# Fitting a nanobody to the oily face of an Arcadin 1 domain

Leucines, isoleucines and a phenylalanine make up most of this site on an Arcadin 1 domain-containing protein from Thermoproteaceae, with charged residues at its edges. The chemical problem is to cover that oily surface, spread across strands, a helix and a loop, without stranding polar groups away from water.

The target: MTEAPISLTTPVTILGLAKRPGVTRDGRAVLSLNASINGTTYEVNLVSKPGQGIEQVLSCLANAGYLTKNGKEFTLEVPTWTLGKAKNNVIWVHVEDYEKLKGTT

The starting nanobody: QVQLQESGGGLVQAGGSLRLSCAASGGTISDYNMGWFRQAPGKEREFVAASRSSDGSTYYADSVRGRFTISRDNAKNTVYLEMNSLKPEDTAVYYCAASFPFLNDAYYRGYYAFWGQGTQVTVSS

Predicted structure:
Amino acid sequence: MTEAPISLTTPVTILGLAKRPGVTRDGRAVLSLNASINGTTYEVNLVSKPGQGIEQVLSCLANAGYLTKNGKEFTLEVPTWTLGKAKNNVIWVHVEDYEKLKGTT
Amino acid sequence: QVQLQESGGGLVQAGGSLRLSCAASGGTISDYNMGWFRQAPGKEREFVAASRSSDGSTYYADSVRGRFTISRDNAKNTVYLEMNSLKPEDTAVYYCAASFPFLNDAYYRGYYAFWGQGTQVTVSS
Repeated sequence: MTEAPISLTTPVTILGLAKRPGVTRDGRAVLSLNASINGTTYEVNLVSKPGQGIEQVLSCLANAGYLTKNGKEFTLEVPTWTLGKAKNNVIWVHVEDYEKLKGTT
Repeated sequence: QVQLQESGGGLVQAGGSLRLSCAASGGTISDYNMGWFRQAPGKEREFVAASRSSDGSTYYADSVRGRFTISRDNAKNTVYLEMNSLKPEDTAVYYCAASFPFLNDAYYRGYYAFWGQGTQVTVSS
């Protein structure tokens, strides 16, 4: 008999772009998505590694299994702790955060 | 993950026609915005044509409008680029690309996450 483990990632349903892509002060690409979690809309800001573009964020997450198609929708797995830091339903997710889920690499 | 393979490139005389094909695997083309880009030697990769997933809308660079046609065959999971009235300036490596449907700019190469290896088109005078 096993208890369900506490999930390190939380699935969110992508609804579309929230706003025009941006760039951080230190040159990281920012992709801003509207996403749904249990009927609540969040703005999810995906932040690239330095020197990477949006396409690399998306392809890396898709290849790692964190961005998948489920039925007619696309699901993004976000690190669960980023939801605890949300302000006004806005969260910030750095691509490096996924490395913390898998340990140092 | 979507894998794309172009074919149909080659050498063609100016004024001629050529049809490029882009076969997809690991995903269904109807779920993605599909695009064609090209890169001539010493130039940046540039937008050629796109087909939007949601409504089938098509988009063309001004330099190819009226001469090139993008189309899909969902049953074959394949995207086509029919190129007519070819000019020497159309000489380039042509790339097929796919973008997630929640991204809404068909012209922006930075939204295309999946790319083929390219097929060479050479138009002689």

The structures here are predicted, and every binding outcome is computed from them, not measured. Numbering runs sequentially along each chain, with no antibody scheme. Each mutant is built on and compared with the working design, the best so far. Substitutions are always in the binder, and the residues they touch are the target's.

## Around the target's Phe74

With aspartate in place of Tyr32 and tyrosine in place of Pro101, the predicted effect on binding is strongly negative. Both original residues, in CDR1 and CDR3 respectively, rest on Phe74, and the mutant has no reliable pose. A charge beside that ring and the loss of proline's rigidity are both plausible costs.

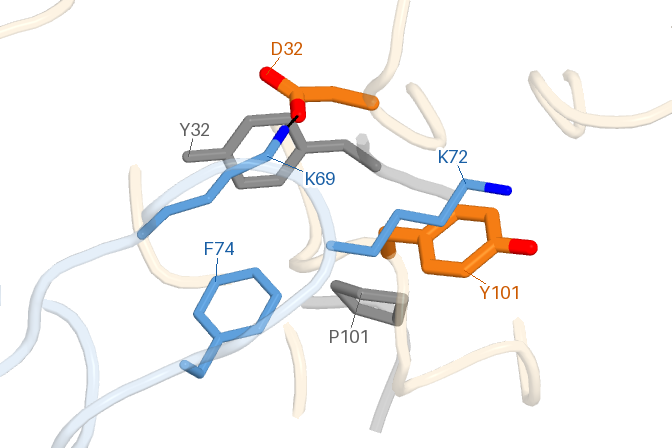
Asp32 and Tyr101 near Lys69, Lys72 and Phe74, with old side chains gray, new ones orange and target residues blue. These views use one predicted model apiece and draw its polar contacts as dashes; only those that persist from model to model count as bonds in the text.

For leucine in place of Phe100 and threonine in place of Ala113, the model expects binding to fall sharply. Phe100 spans Leu58, Leu67 and Phe74, while leucine reaches only Phe74. Thr113 keeps alanine's contacts with Leu58 and Ser59, but the binder's Tyr111 loses Ile54.

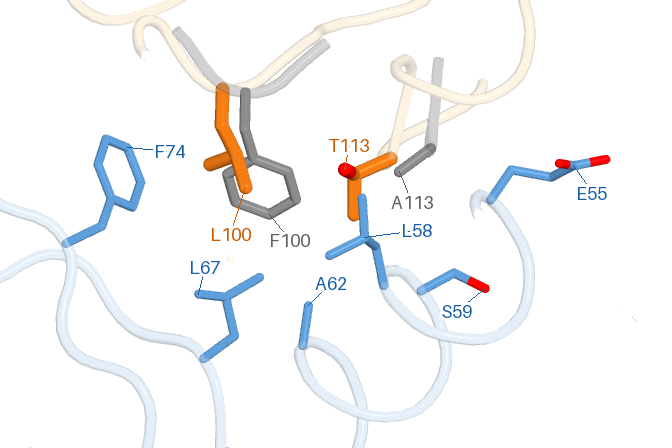
Leu100 and Thr113 with the target's Leu58, Ser59, Leu67 and Phe74.

Leucine in place of Phe100, phenylalanine in place of Tyr111 and histidine in place of Phe114 leave the predicted hold looser. Leu100 again reaches only Phe74, and His114 gives up Ala62. Phe111 adds Leu17 and Leu31 to its contacts with Pro21 and Ile54, which may soften the loss.

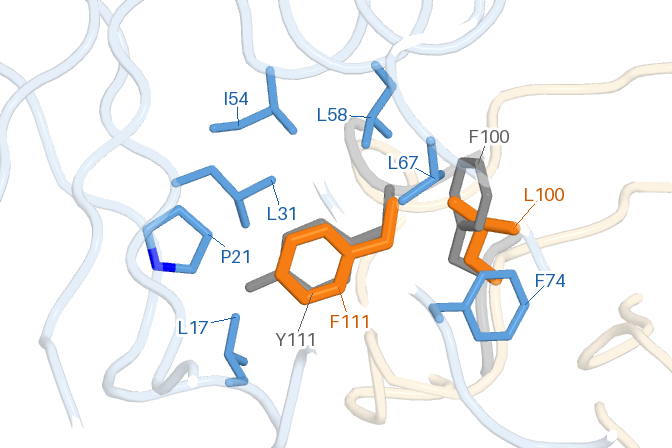
Phe111 and Leu100 with the target's Leu17, Pro21, Leu31, Ile54 and Phe74.

With threonine in place of Pro101 and aspartate in place of Leu103, the modelled grip is much worse. Thr101 only grazes Phe74, and Asp103 only grazes Leu17, an oily partner poorly suited to a charge. The binder shifts, breaking the salt bridge from its Asp31 to Lys69.

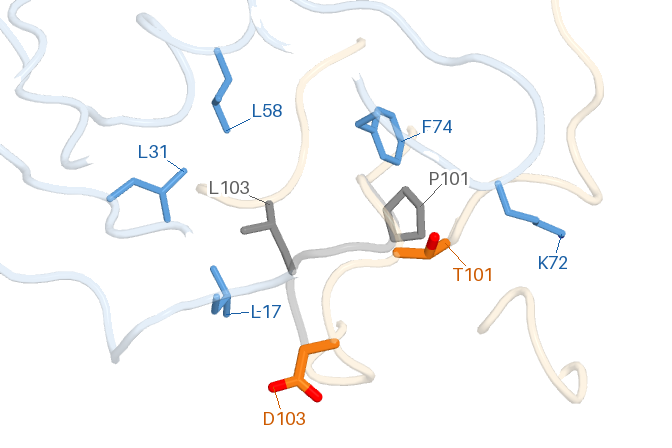
Thr101 and Asp103 with the target's Leu17, Lys72 and Phe74.

The computed effect of tryptophan in place of Tyr32, leucine in place of Phe102 and glycine in place of Tyr111 is heavily negative. No dependable pose emerges. Phe102 normally lies against Ile14, Leu33 and Phe74, so shrinking it while removing the side chain at 111 probably uncovers oily surface.

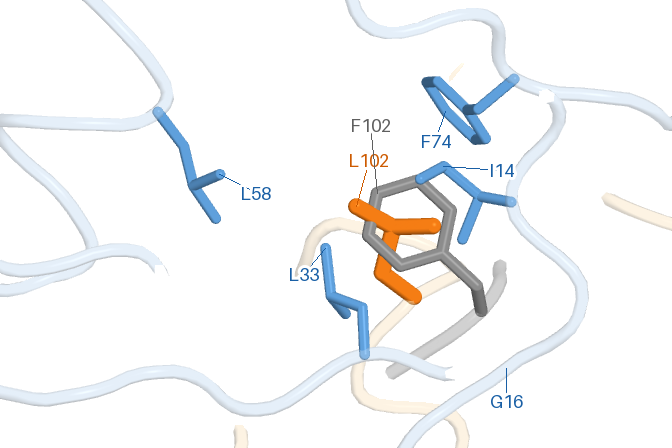
Leu102 with the target's Ile14, Leu33 and Phe74.

## The target's helix and the neighboring strands

For methionine in place of Gly110 and histidine in place of Ala113, binding is expected to fall. His113 adds a contact with Ala62, but Met110 loses glycine's backbone hydrogen bond to Glu55. Glycine may permit a loop shape that other residues resist.

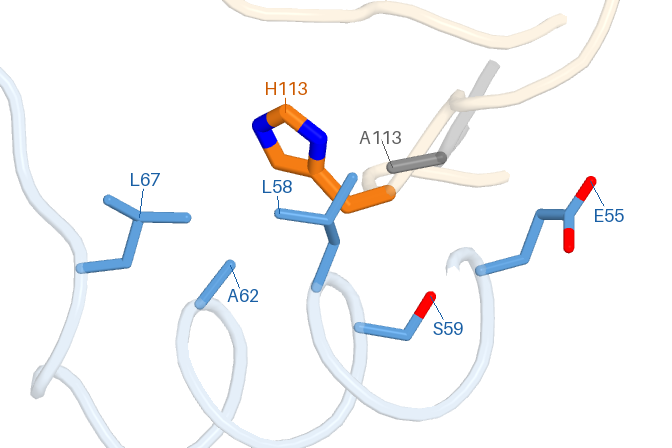
His113 with the target's Leu58, Ser59 and Ala62.

Leucine in place of Phe100 with valine in place of Pro101 leaves the predicted hold far looser. The model cannot place this mutant with confidence. Both substitutions are hydrophobic, suggesting that oiliness alone is not enough beside Phe74.

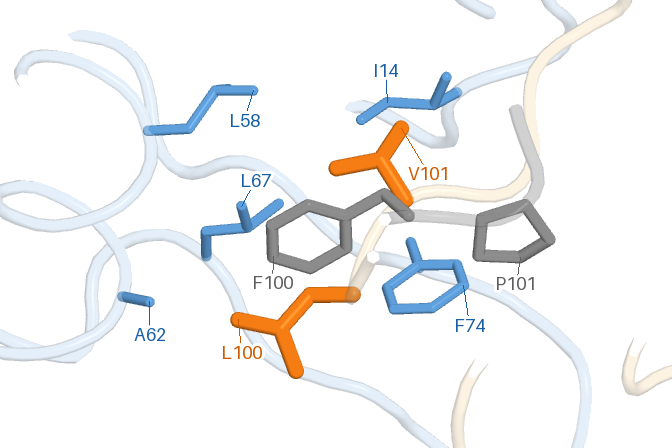
Leu100 and Val101 with the target's Leu58, Leu67 and Phe74.

With phenylalanine in place of Asp31 and leucine in place of Phe100, the computed grip is much weaker. The pose is uncertain, but phenylalanine cannot form aspartate's salt bridge to Lys69. Every mutant carrying Leu100 loses ground, though none tests it alone.

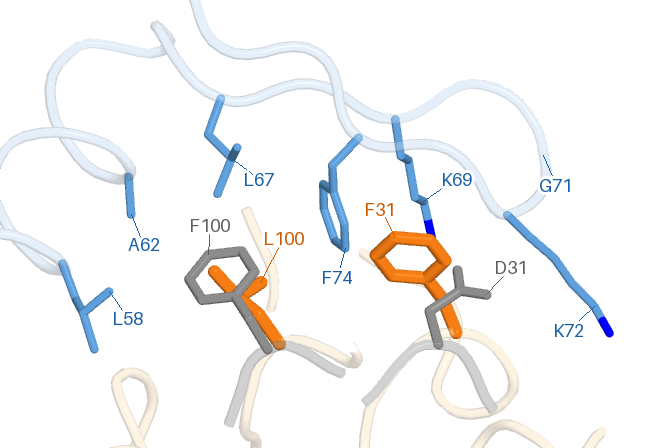
Leu100 and Phe31 with the target's Leu58, Leu67, Lys69 and Phe74.

Lysine in place of Pro101 and proline in place of Ala113 have a negative effect on predicted binding. Lys101 still touches Phe74, perhaps through its hydrocarbon stem, while Pro113 keeps Leu58 and loses Ser59. Contacts grow elsewhere, so they do not readily explain the decline.

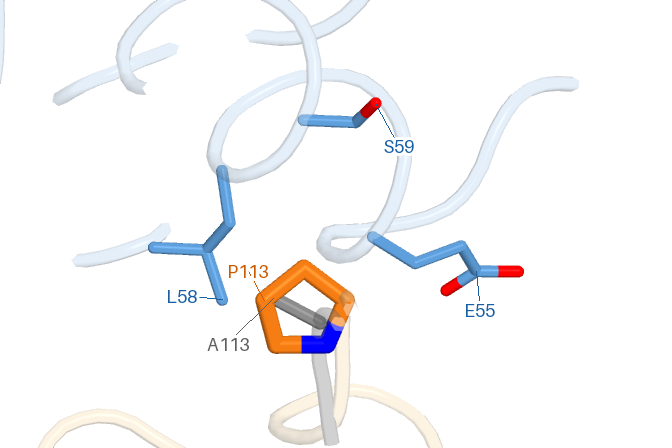
Pro113 with the target's Glu55, Leu58 and Ser59.

For leucine in place of Asn104, lysine in place of Tyr112 and serine in place of Ala113, the model expects a steep fall in binding. Asn104 and Tyr112 only brush Leu17 and Glu55 respectively, while Ala113 sits against the helix. Without a credible pose, the cause stays open.

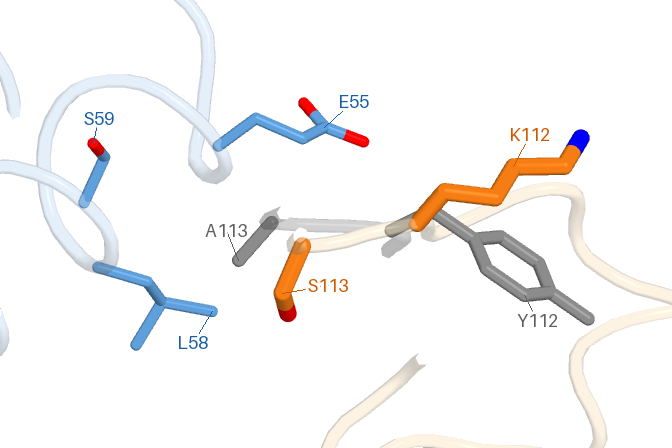
Ser113 and Lys112 with the target's Glu55, Leu58 and Ser59.

Valine in place of Tyr32, tyrosine in place of Phe100 and leucine in place of Pro101 greatly loosen the predicted hold. All these positions normally touch Phe74, and no clear pose survives. Tyrosine's hydroxyl may be unwelcome among the target's leucines, but its effect is not isolated.

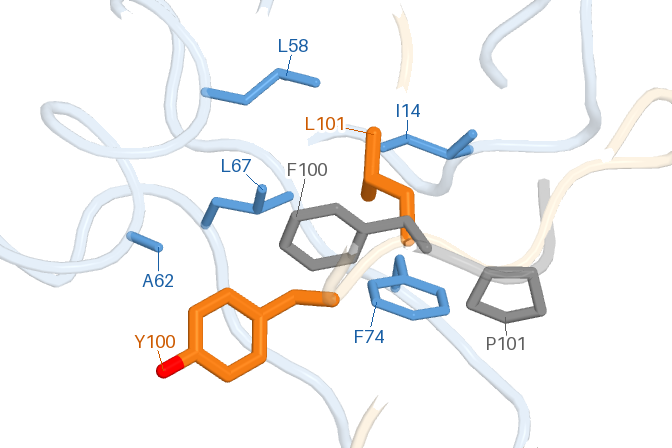
Tyr100 and Leu101 with the target's Leu58, Leu67 and Phe74.

With glutamate in place of Tyr32, leucine in place of Phe102 and isoleucine in place of Leu103, the modelled grip is far poorer. The placement is again unreliable. Two rings that meet Phe74 are gone, and the side chain facing Leu17 changes shape.

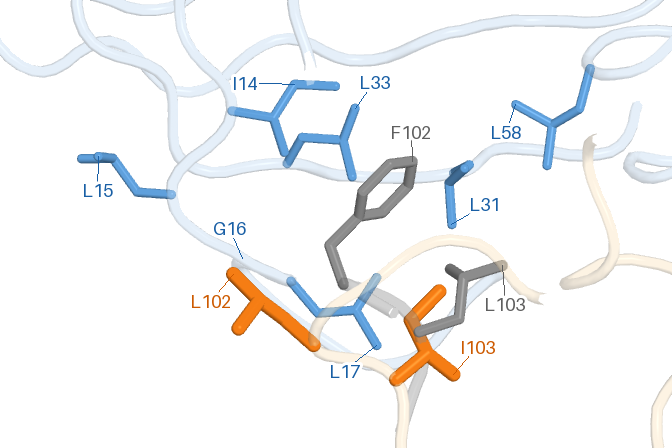
Leu102 and Ile103 with the target's Ile14, Leu17, Leu31 and Leu33.

The predicted effect of glutamate in place of Asp31, glycine in place of Leu103 and leucine in place of Ala113 is severely negative. No trustworthy pose results. Glutamate keeps the charge facing Lys69, so likelier causes are the missing side chain over Leu17 or crowding at Leu58.

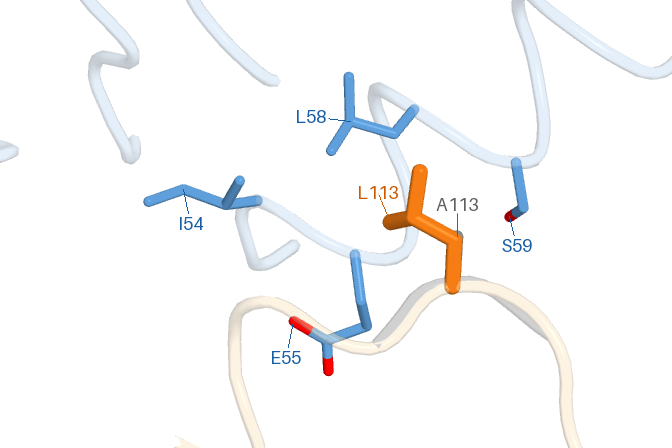
Leu113, laid onto the earlier design's pose, with the target's Ile54, Glu55, Leu58 and Ser59.

## The middle of the binder's CDR3

For tryptophan in place of Phe100, leucine in place of Asp105 and leucine in place of Tyr111, the model expects binding to rise. Trp100 keeps Leu58, Leu67 and Phe74 and extends to Leu61 and Ala62. Leu105 covers Leu17, where aspartate had no lasting contact, while Leu111 keeps Pro21 but drops Ile54.

The binder's Phe102 also gains Leu67 and a backbone hydrogen bond to Leu17. Broader hydrophobic burial seems to outweigh the losses, which include Tyr32's contact with Phe74 and Gly110's bond to Glu55. The three substitutions share the credit and enter the working design.

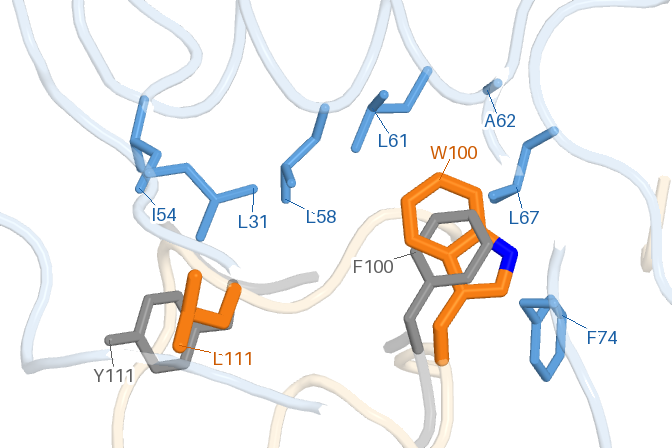
Trp100 and Leu111 with the target's Ile54, Leu58, Leu61, Ala62, Leu67 and Phe74.

Tryptophan in place of Phe102, phenylalanine in place of Leu103 and threonine in place of Tyr107 leave the computed hold much looser. The mutant finds no convincing pose. Larger side chains may overfill the space by Ile14, Leu31 and Leu33, and Tyr107, which hydrogen-bonds to Arg20, is gone.

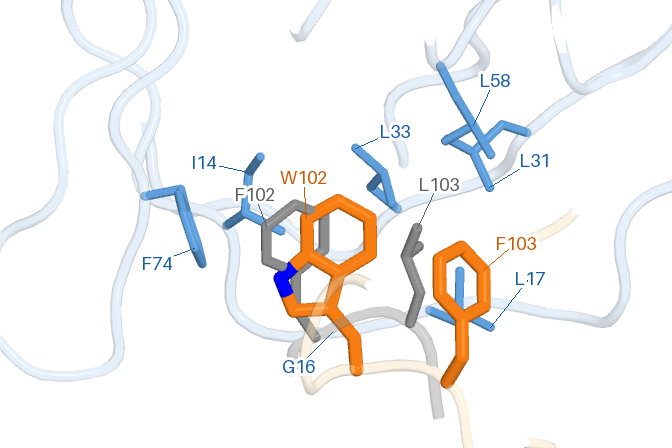
Trp102 and Phe103 with the target's Ile14, Leu17, Leu31 and Leu33.

With phenylalanine in place of Trp100, aspartate in place of Leu105 and arginine in place of Tyr107, the predicted grip is far worse. The two reversions surrender Leu61, Ala62 and the contact from 105 to Leu17. Arg107 also drops the bond to Arg20.

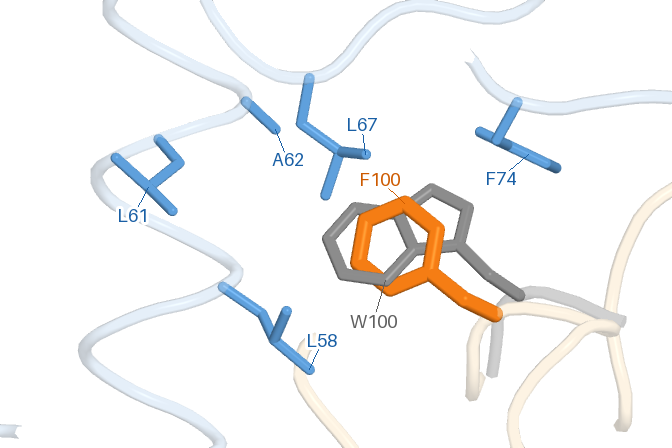
Phe100 with the target's Leu58, Leu61, Ala62, Leu67 and Phe74.

## By the target's Arg20 and Pro21

Aspartate in place of Asn104, alanine in place of Gly110 and phenylalanine in place of Leu111 have a large negative effect on modelled binding. Phe111 adds Leu17, but Asp104 has no steady partner and the pose moves. The binder's Trp100 loses Leu61 and its Ala113 loses Leu58.

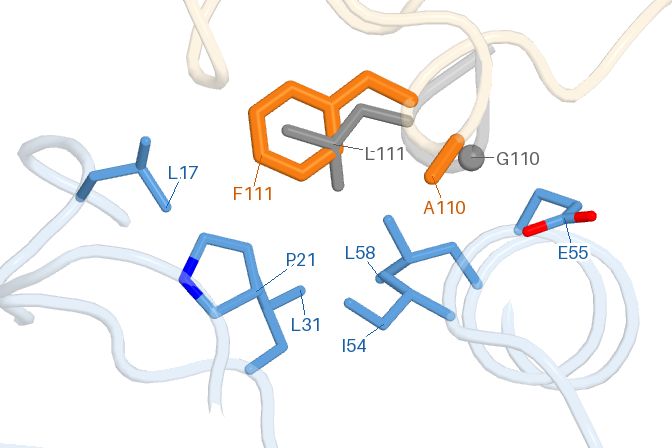
Phe111 and Ala110 with the target's Leu17, Pro21, Ile54 and Glu55.

For proline in place of Gly110 and valine in place of Leu111, binding is expected to drop steeply. The shorter valine hardly reaches Pro21, and the same contacts with Leu61 and Leu58 disappear. That repeat hints that Gly110 helps seat the loop against the helix.

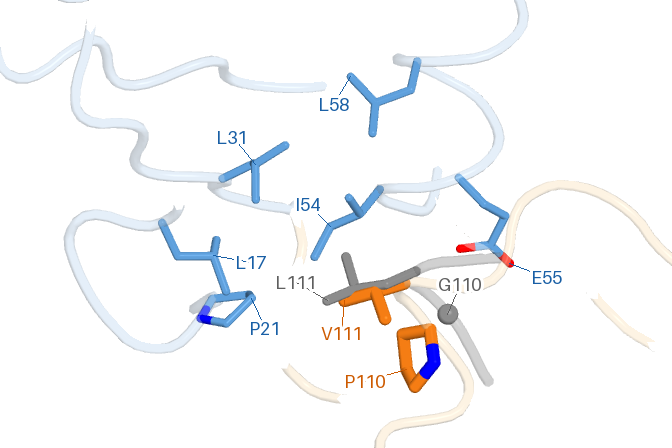
Val111 and Pro110 with the target's Pro21, Ile54, Glu55 and Leu58.

Leucine in place of Ala106 and arginine in place of Tyr107 leave the predicted hold tighter, and both are kept. Neither makes steady contact with the target, and the hydrogen bond to Arg20 is lost, so the contacts do not explain the gain. Since Arg107 is tolerated here, its earlier mutant probably suffered mainly from the reversions at 100 and 105.

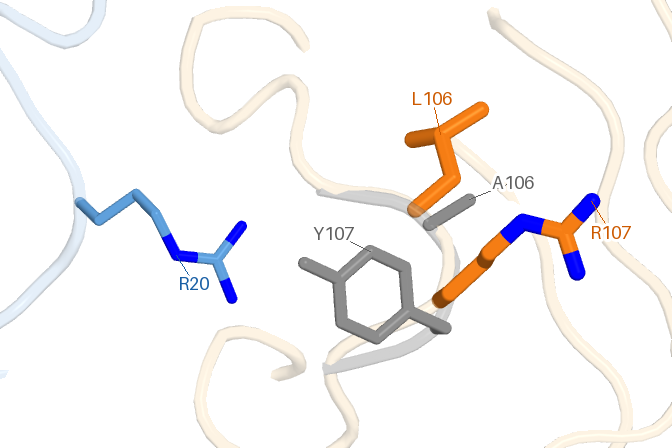
Arg107 and Leu106 with the target's Arg20.

## What this target wants

The best design carries Trp100, Leu105, Leu106, Arg107 and Leu111. Its interface is modelled with confidence, and it is predicted to bind far better than the starting nanobody.

Its sequence: QVQLQESGGGLVQAGGSLRLSCAASGGTISDYNMGWFRQAPGKEREFVAASRSSDGSTYYADSVRGRFTISRDNAKNTVYLEMNSLKPEDTAVYYCAASWPFLNLLRYRGLYAFWGQGTQVTVSS

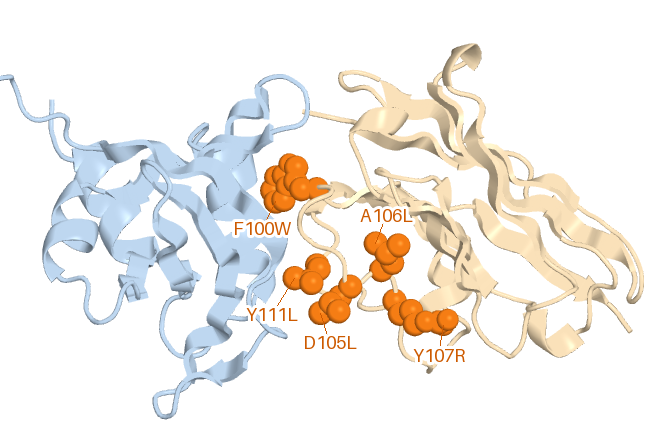
The final complex, with the target pale blue, the binder pale orange and side chains that differ from the start as orange spheres.

The predictions favor a hydrophobic CDR3 with closely fitted shapes. Position 100 suits a large aromatic, with tryptophan spanning the target's Leu58, Leu61, Ala62, Leu67 and Phe74. Beside it, Pro101 rests on Phe74, and Phe102 covers Ile14, Leu33, Leu67 and Phe74 while its backbone bonds to Leu17. Leucines at 103, 105 and 111 cover Leu17, Leu31 and Pro21.

At the edges, the models favor Asp31 opposite Lys69, Tyr108 on Pro21, a flexible Gly110, a small Ala113 against Leu58 and Phe114 on Ala62. They disfavor mutants that shrink 100, resize 102, put aspartate at 103 or 105, or replace Tyr32, Pro101, Gly110 or Ala113. Because substitutions always come in groups, each preference for a single position remains an inference.